# Point mutations in a minibinder against phosphoribosyl-AMP cyclohydrolase

The target was phosphoribosyl-AMP cyclohydrolase.

Target sequence: MEKQYNPREFHPPLSGAGPKEAIDFEKGGGLVPAVVQEWGTGMVLMLAWVNKEALFLSMETGYAHYYSRSRNKLWKKGETSGHIQKIREILIDCDGDTILYIVEQTGPACHTGAKSCFFRRLSN

Starting minibinder sequence: SLLDDDEAELGNLTDASVKRLLAKWVDIVFASRPSPEQDRLKRLLRRLYEAVQAGASRGEIRRIAIETFAAARALVEAQQ

All structures and effects on binding described here were computed rather than measured, and they may be mistaken.

## Binder helices 2 and 3 against the target helix

The mutation F30D, in binder helix 2, was predicted to diminish binding severely. In the starting sequence, F30 lay against K52, L55 and F56 on a target helix, whereas with aspartate the binder could not be placed reliably on the target. A short, charged side chain probably could not cover this largely nonpolar surface and would have been costly to remove from water. The starting sequence remained the parent sequence.

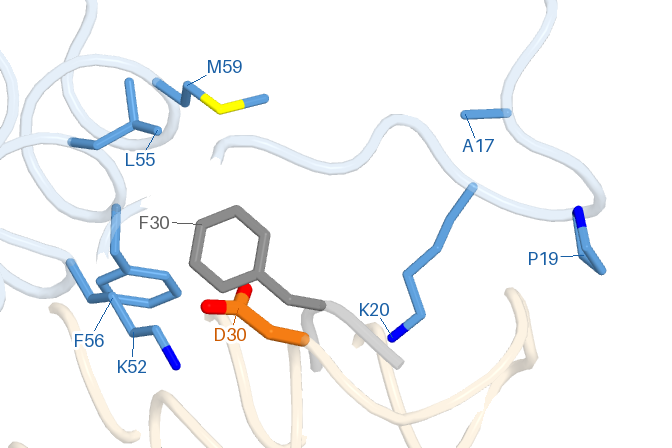
F30D near target P19, K20, K52, L55 and F56, with the old side chain in gray, the new one in orange and target residues in blue. Here and below, any dashes link polar atoms that lie close in one sampled model; the discussion ignores those that don't recur across predictions.

In helix 3, Y49L was predicted to boost binding strongly. The tyrosine had rested on target E53, L57 and L74; leucine kept E53 and L57 and touched F56 in place of L74. Elsewhere, the backbone of binder A23 gained a hydrogen bond to target E53 and binder Q53 settled against target L74, although binder R46 lost its hydrogen bond to the backbone of target E60. The smaller aliphatic side chain may have let both binder helices sit more snugly on the target. This design became the parent sequence.

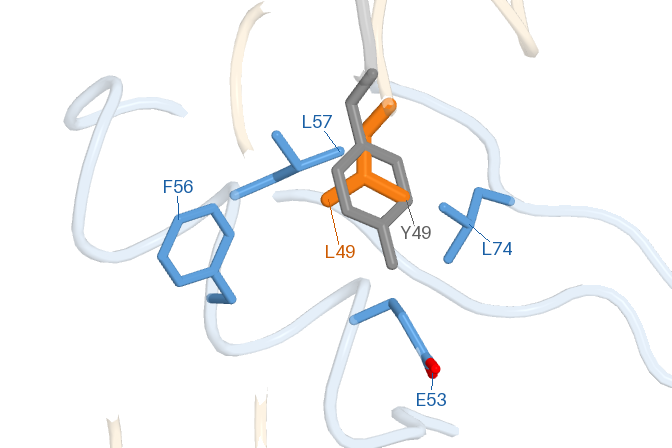
Y49L with target E53, F56, L57 and L74.

## The target-facing side of helix 2

K19H was predicted to impair binding. The lysine had only grazed target E53 and N72, and histidine retained just the marginal contact with E53. Farther along the helix, binder F30 lost its packing against target P19. A long, positive side chain may have suited the neighborhood of the acidic target E53 better than a short, mostly neutral ring, but such faint contacts offered no firm explanation. The mutation was dropped.

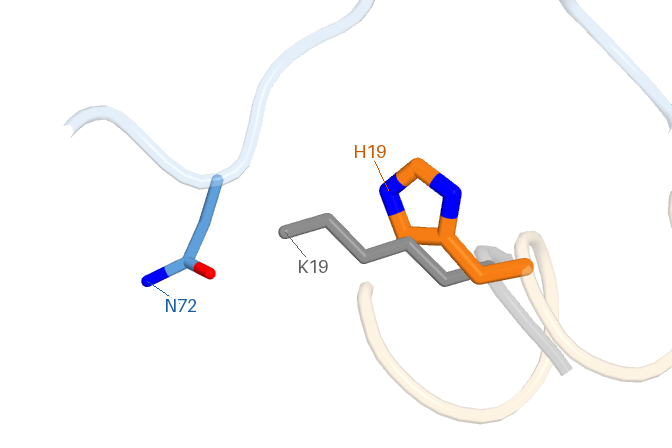
K19H beside target N72.

The design carrying A31L was predicted to diminish binding relative to the parent sequence. Leucine lay against target K20, as alanine had, so the added carbons found no new partner, while the adjacent binder F30 lost contact with target K52. Extra bulk at this position may have nudged the phenylalanine out of its preferred seat. Alanine was retained.

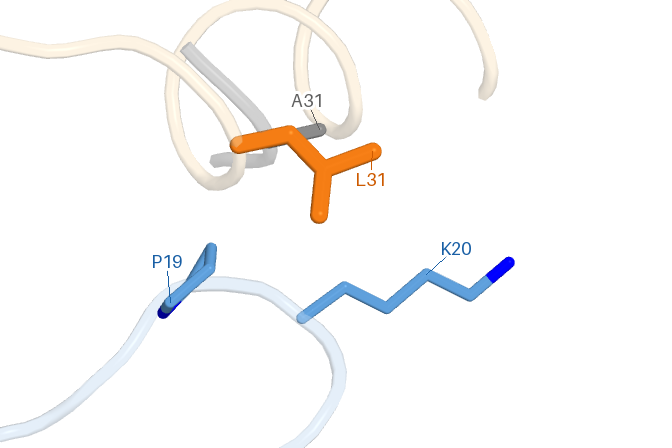
A31L next to target P19 and K20.

Adding a hydroxyl group through F30Y was predicted to impair binding greatly. In the parent sequence, F30 nestled among target P19, K20, K52, L55 and F56 and shared a backbone-to-backbone hydrogen bond with K20. Tyrosine still touched P19 and K20 and formed hydrogen bonds to the target backbone at K52 and F56, but it gave up the K20 hydrogen bond and the packing against K52, L55 and F56. The new polar contacts apparently did not repay that loss. Together with F30D, this suggested a pocket that favored a wholly nonpolar ring, and F30 stayed.

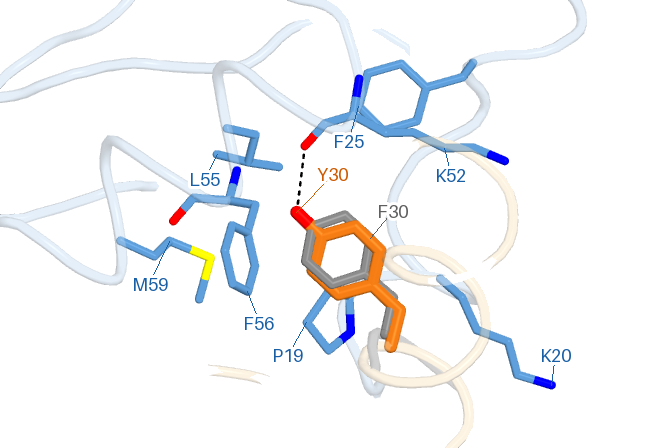
F30Y among target P19, K20, F25, K52, L55, F56 and M59.

V26A was predicted to diminish binding sharply. Valine had spanned target K52 and F56, whereas alanine reached only K52. Binder L22 came to rest on target E53, and binder R46 moved from target T61 to F56, but these adjustments did not compensate. Removing two methyl groups probably left a gap beside the aromatic ring of target F56, and the design was set aside.

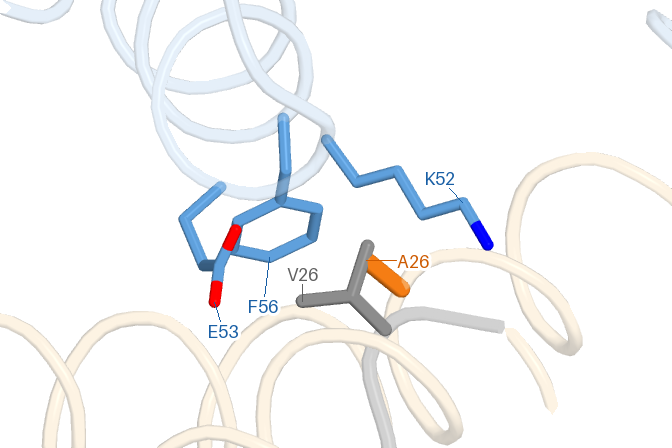
V26A opposite target K52, E53 and F56.

One helical turn away, L22Q was predicted to improve binding. Both leucine and glutamine made only glancing contact with target E53, and no other interaction changed, so the contacts did not account for the gain. One possibility was that a polar amide suited the rim of the interface better than a hydrophobic group. The mutation was carried forward, making Y49L+L22Q the parent sequence.

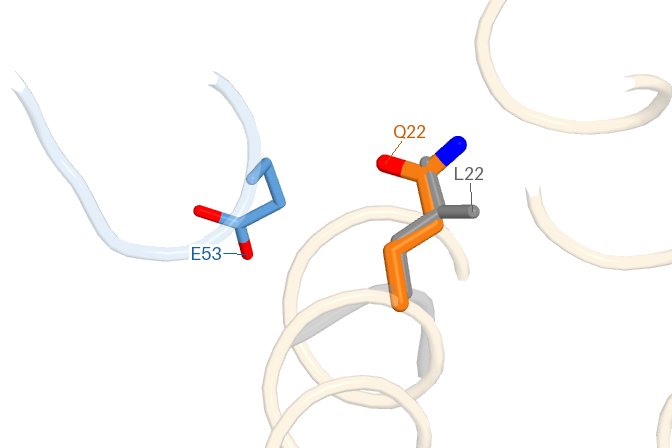
L22Q near target E53.

V26Q was predicted to impair binding severely. Valine contacted target K52, E53 and F56 in the parent sequence, but the glutamine design yielded no dependable arrangement of the complex. Since both a smaller side chain and a longer, polar one had fared badly, the site appeared to need a compact hydrophobic group large enough to reach target F56. Valine was kept.

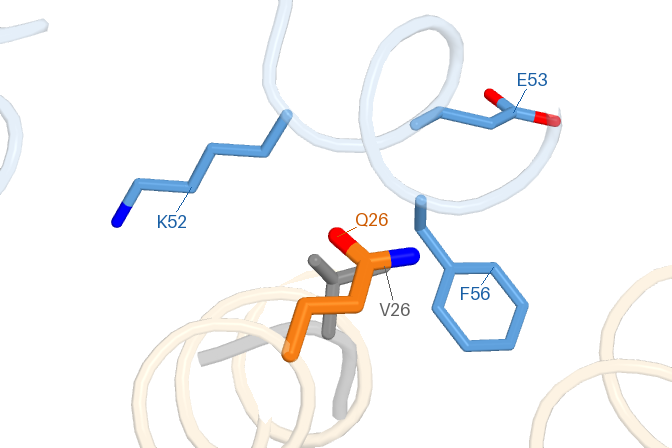
V26Q with target K52, E53 and F56.

## The periphery of the interface

The conservative mutation K42R, in helix 3, was predicted to leave binding essentially unchanged. Arginine reproduced the packing of lysine against target F56 and E60 as well as its salt bridge to E60. Binder K19 also gained a hydrogen bond to the backbone of target N72, without evident benefit. Either residue seemed able to supply an aliphatic stem for the aromatic ring and a positive tip for the carboxylate. The parent sequence kept its lysine.

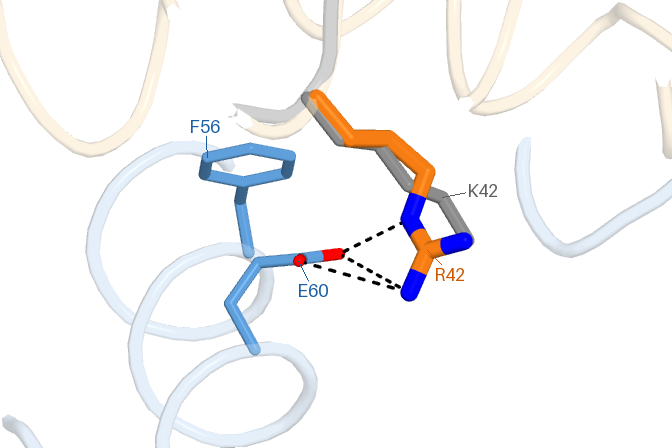
K42R alongside target F56 and E60.

In helix 2, A31Y was predicted to diminish binding. Tyrosine preserved the contact that alanine made with target K20 and extended to target E21, so no lost contact explained the result. Considered with A31L, it suggested that a bulky side chain was unwelcome beside these charged target residues, even when it touched more of the surface. The mutation was not adopted.

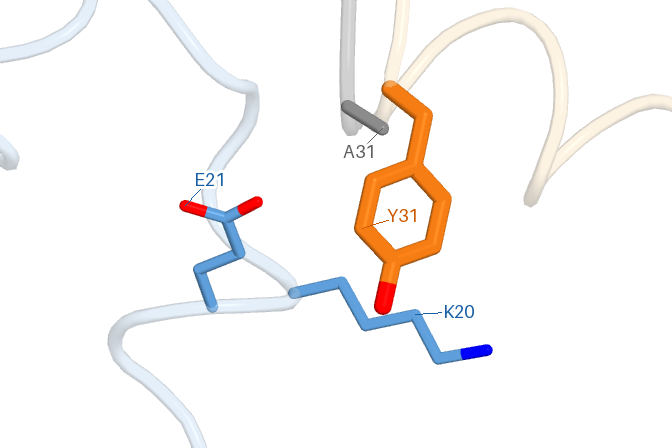
A31Y beside target K20 and E21.

Q53M, in helix 3, was predicted to boost binding. Glutamine had touched only target L74, whereas methionine lay across target H65, L74 and W75, on the strands next to the target helix. Binder R46 additionally came into contact with target L57. The flexible, nonpolar methionine probably matched this patch of aromatic and aliphatic residues better than an amide did, widening the buried surface. The parent sequence became Y49L+L22Q+Q53M.

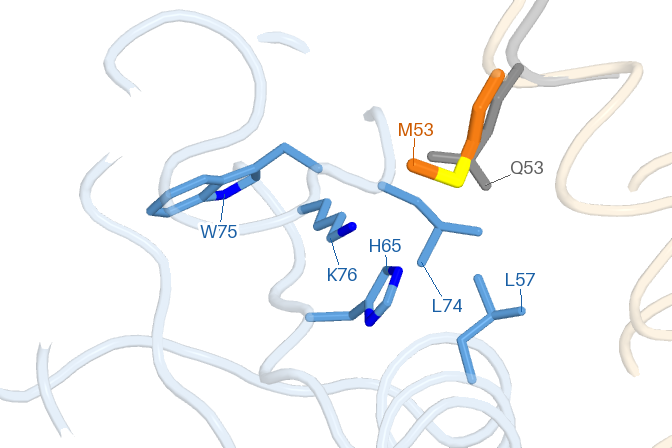
Q53M with target L57, H65, L74, W75 and K76.

No appreciable effect on binding was predicted for S17D, in helix 2. Neither serine nor aspartate made a persistent contact with the target, so the added negative charge was presumably too far from the interface to matter. Serine remained in place.

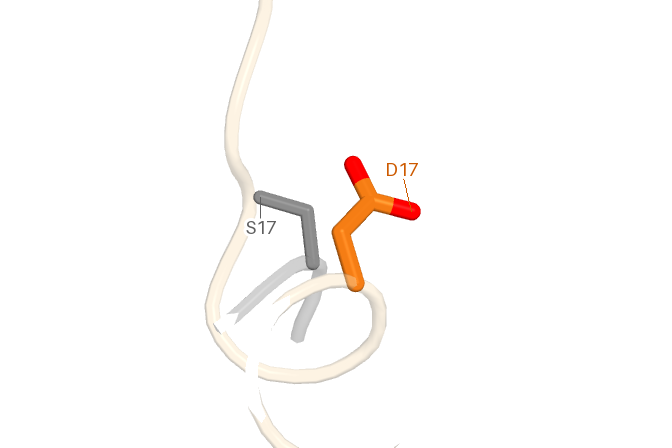
S17D on the binder, with no target residue near enough to be shown.

## Around target F56 and L57

V29I, in helix 2, was predicted neither to improve nor to impair binding noticeably. Valine and isoleucine both leaned on target F56, and the surrounding contacts were unaltered. The two β-branched residues appeared interchangeable here, with the extra carbon tolerated but reaching nothing new. The parent sequence was left as it was.

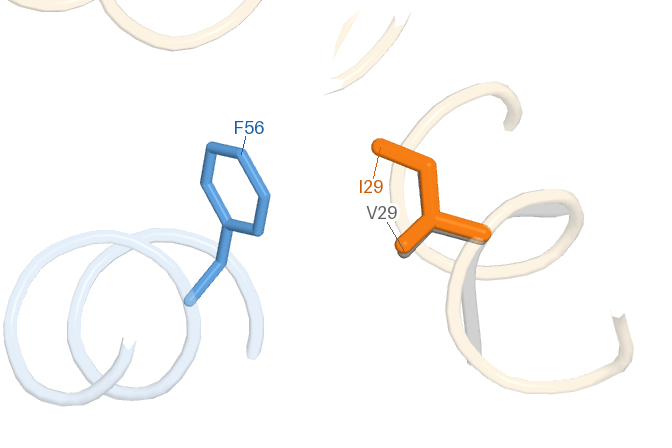
V29I next to target F56.

In helix 3, L49R was predicted to diminish binding greatly. Leucine had fitted against target E53, F56 and L57; arginine formed a salt bridge with E53 and still touched L57, but it left F56, and the binder shifted on the target. In the new position, binder V29 met target M59, and binder F30 met target I23 and F25. However, the backbone of binder A23 lost its hydrogen bond to target E53, and binder V26 parted from target K52 and E53. The salt bridge was apparently a poor exchange for the original seating of helix 2, and the design was discarded.

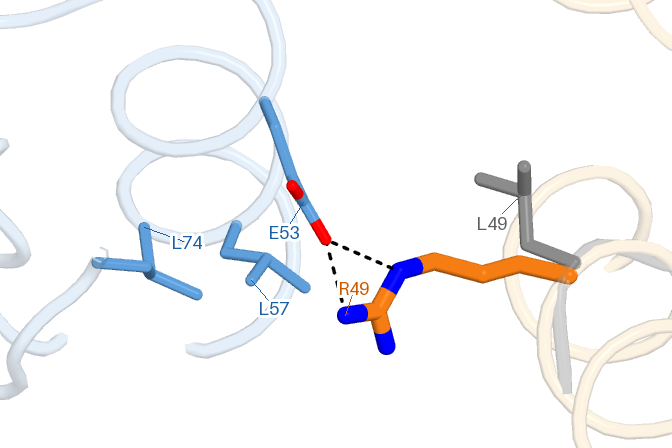
L49R with target E53, L57 and L74, the old binder being superimposed on the new pose.

With the isomeric mutation L49I, predicted binding stayed about level with that of the parent sequence. Isoleucine contacted target E53, F56 and L57, just as leucine did. Binder D27 gained packing against target K20, binder F30 formed a backbone-to-backbone hydrogen bond with the same lysine, and binder R46 reached target F56, while binder M53 lost target H65. The site seemed to accept an aliphatic residue of this size with either branching pattern. Leucine was retained.

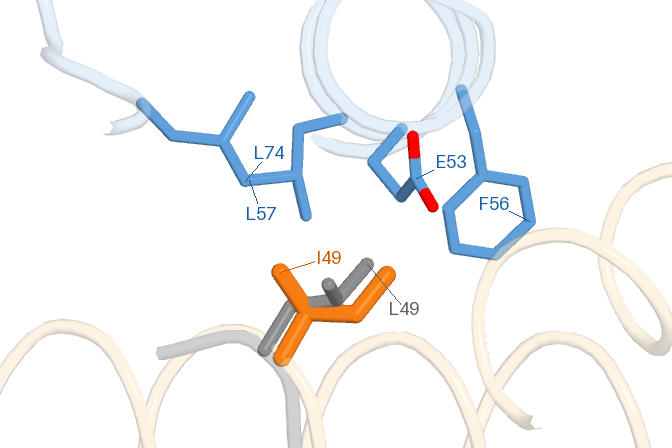
L49I among target E53, F56, L57 and L74.

R46Y, one turn earlier in helix 3, was predicted to impair binding. Tyrosine lay against target L57 and T61, the same partners as arginine, but binder M53 no longer touched target H65. That contact had also disappeared with L49I at no evident cost, so it was unlikely to be the whole explanation. The flexibility of arginine, or its positive charge near target E60, may have mattered. The mutation was not carried forward.

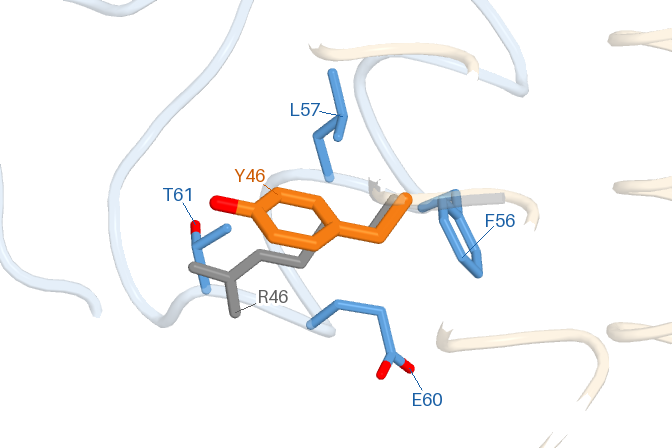
R46Y near target F56, L57, E60 and T61.

The reversion L49Y was predicted to diminish binding strongly. Tyrosine kept the contacts of leucine with target E53, F56 and L57, added L74 and formed its own hydrogen bond to E53. Meanwhile, the hydrogen bond from the backbone of binder A23 to target E53 disappeared, binder F30 lost target P19, and binder R46 lost target L57. As with arginine, a large side chain with a polar tip seemed to engage target E53 at the expense of the wider interface. Leucine stayed at position 49.

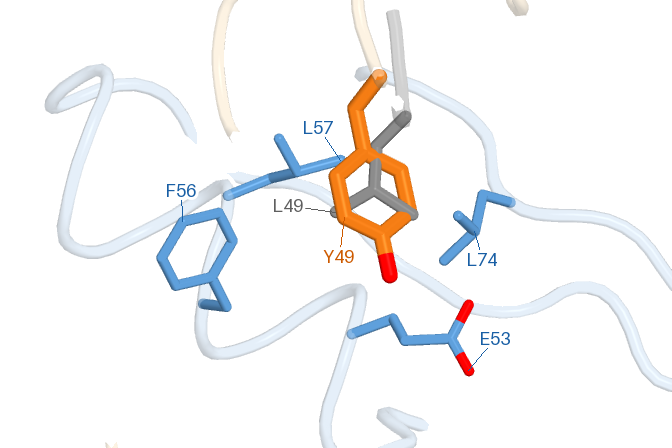
L49Y with target E53, F56, L57 and L74.

## The interface as a whole

The best design was Y49L+L22Q+Q53M. These mutations together were predicted to improve binding greatly over the starting sequence, and the interface was modelled with confidence.

Final minibinder sequence: SLLDDDEAELGNLTDASVKRLQAKWVDIVFASRPSPEQDRLKRLLRRLLEAVMAGASRGEIRRIAIETFAAARALVEAQQ

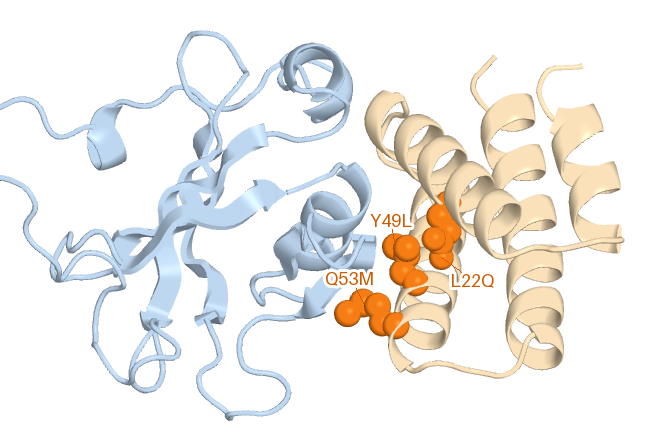
The whole final complex, with the target in pale blue, the binder in pale orange and the side chains that differ from the start as orange spheres.

The predictions favored a binder that surrounded target F56 with closely fitted nonpolar side chains, supplied here by V26, V29, F30, L45 and L49. Binder positions 26, 30 and 49 were the most sensitive of those tested. Position 26 favored valine over a smaller or a polar residue, and position 30 favored phenylalanine, lodged among target P19, K20, L55 and F56. Position 49 favored leucine or isoleucine, both of which left target E53 hydrogen-bonded to the backbone of binder A23. Valine and isoleucine served equally at binder position 29, and methionine at binder position 53 extended the interface over target H65, L74 and W75.

Around this core, the favored design was polar and complementary in charge. Binder D27, which was never varied, formed salt bridges with target K20 and K52, and either lysine or arginine at binder position 42 paired with target E60. Elsewhere on the binder, the predictions preferred arginine to tyrosine at 46, lysine to histidine at 19, and glutamine to leucine at 22. They argued against bulky residues at 31, polar groups at 26 or 30, and large side chains with polar tips at 49, even where these brought a new hydrogen bond or salt bridge.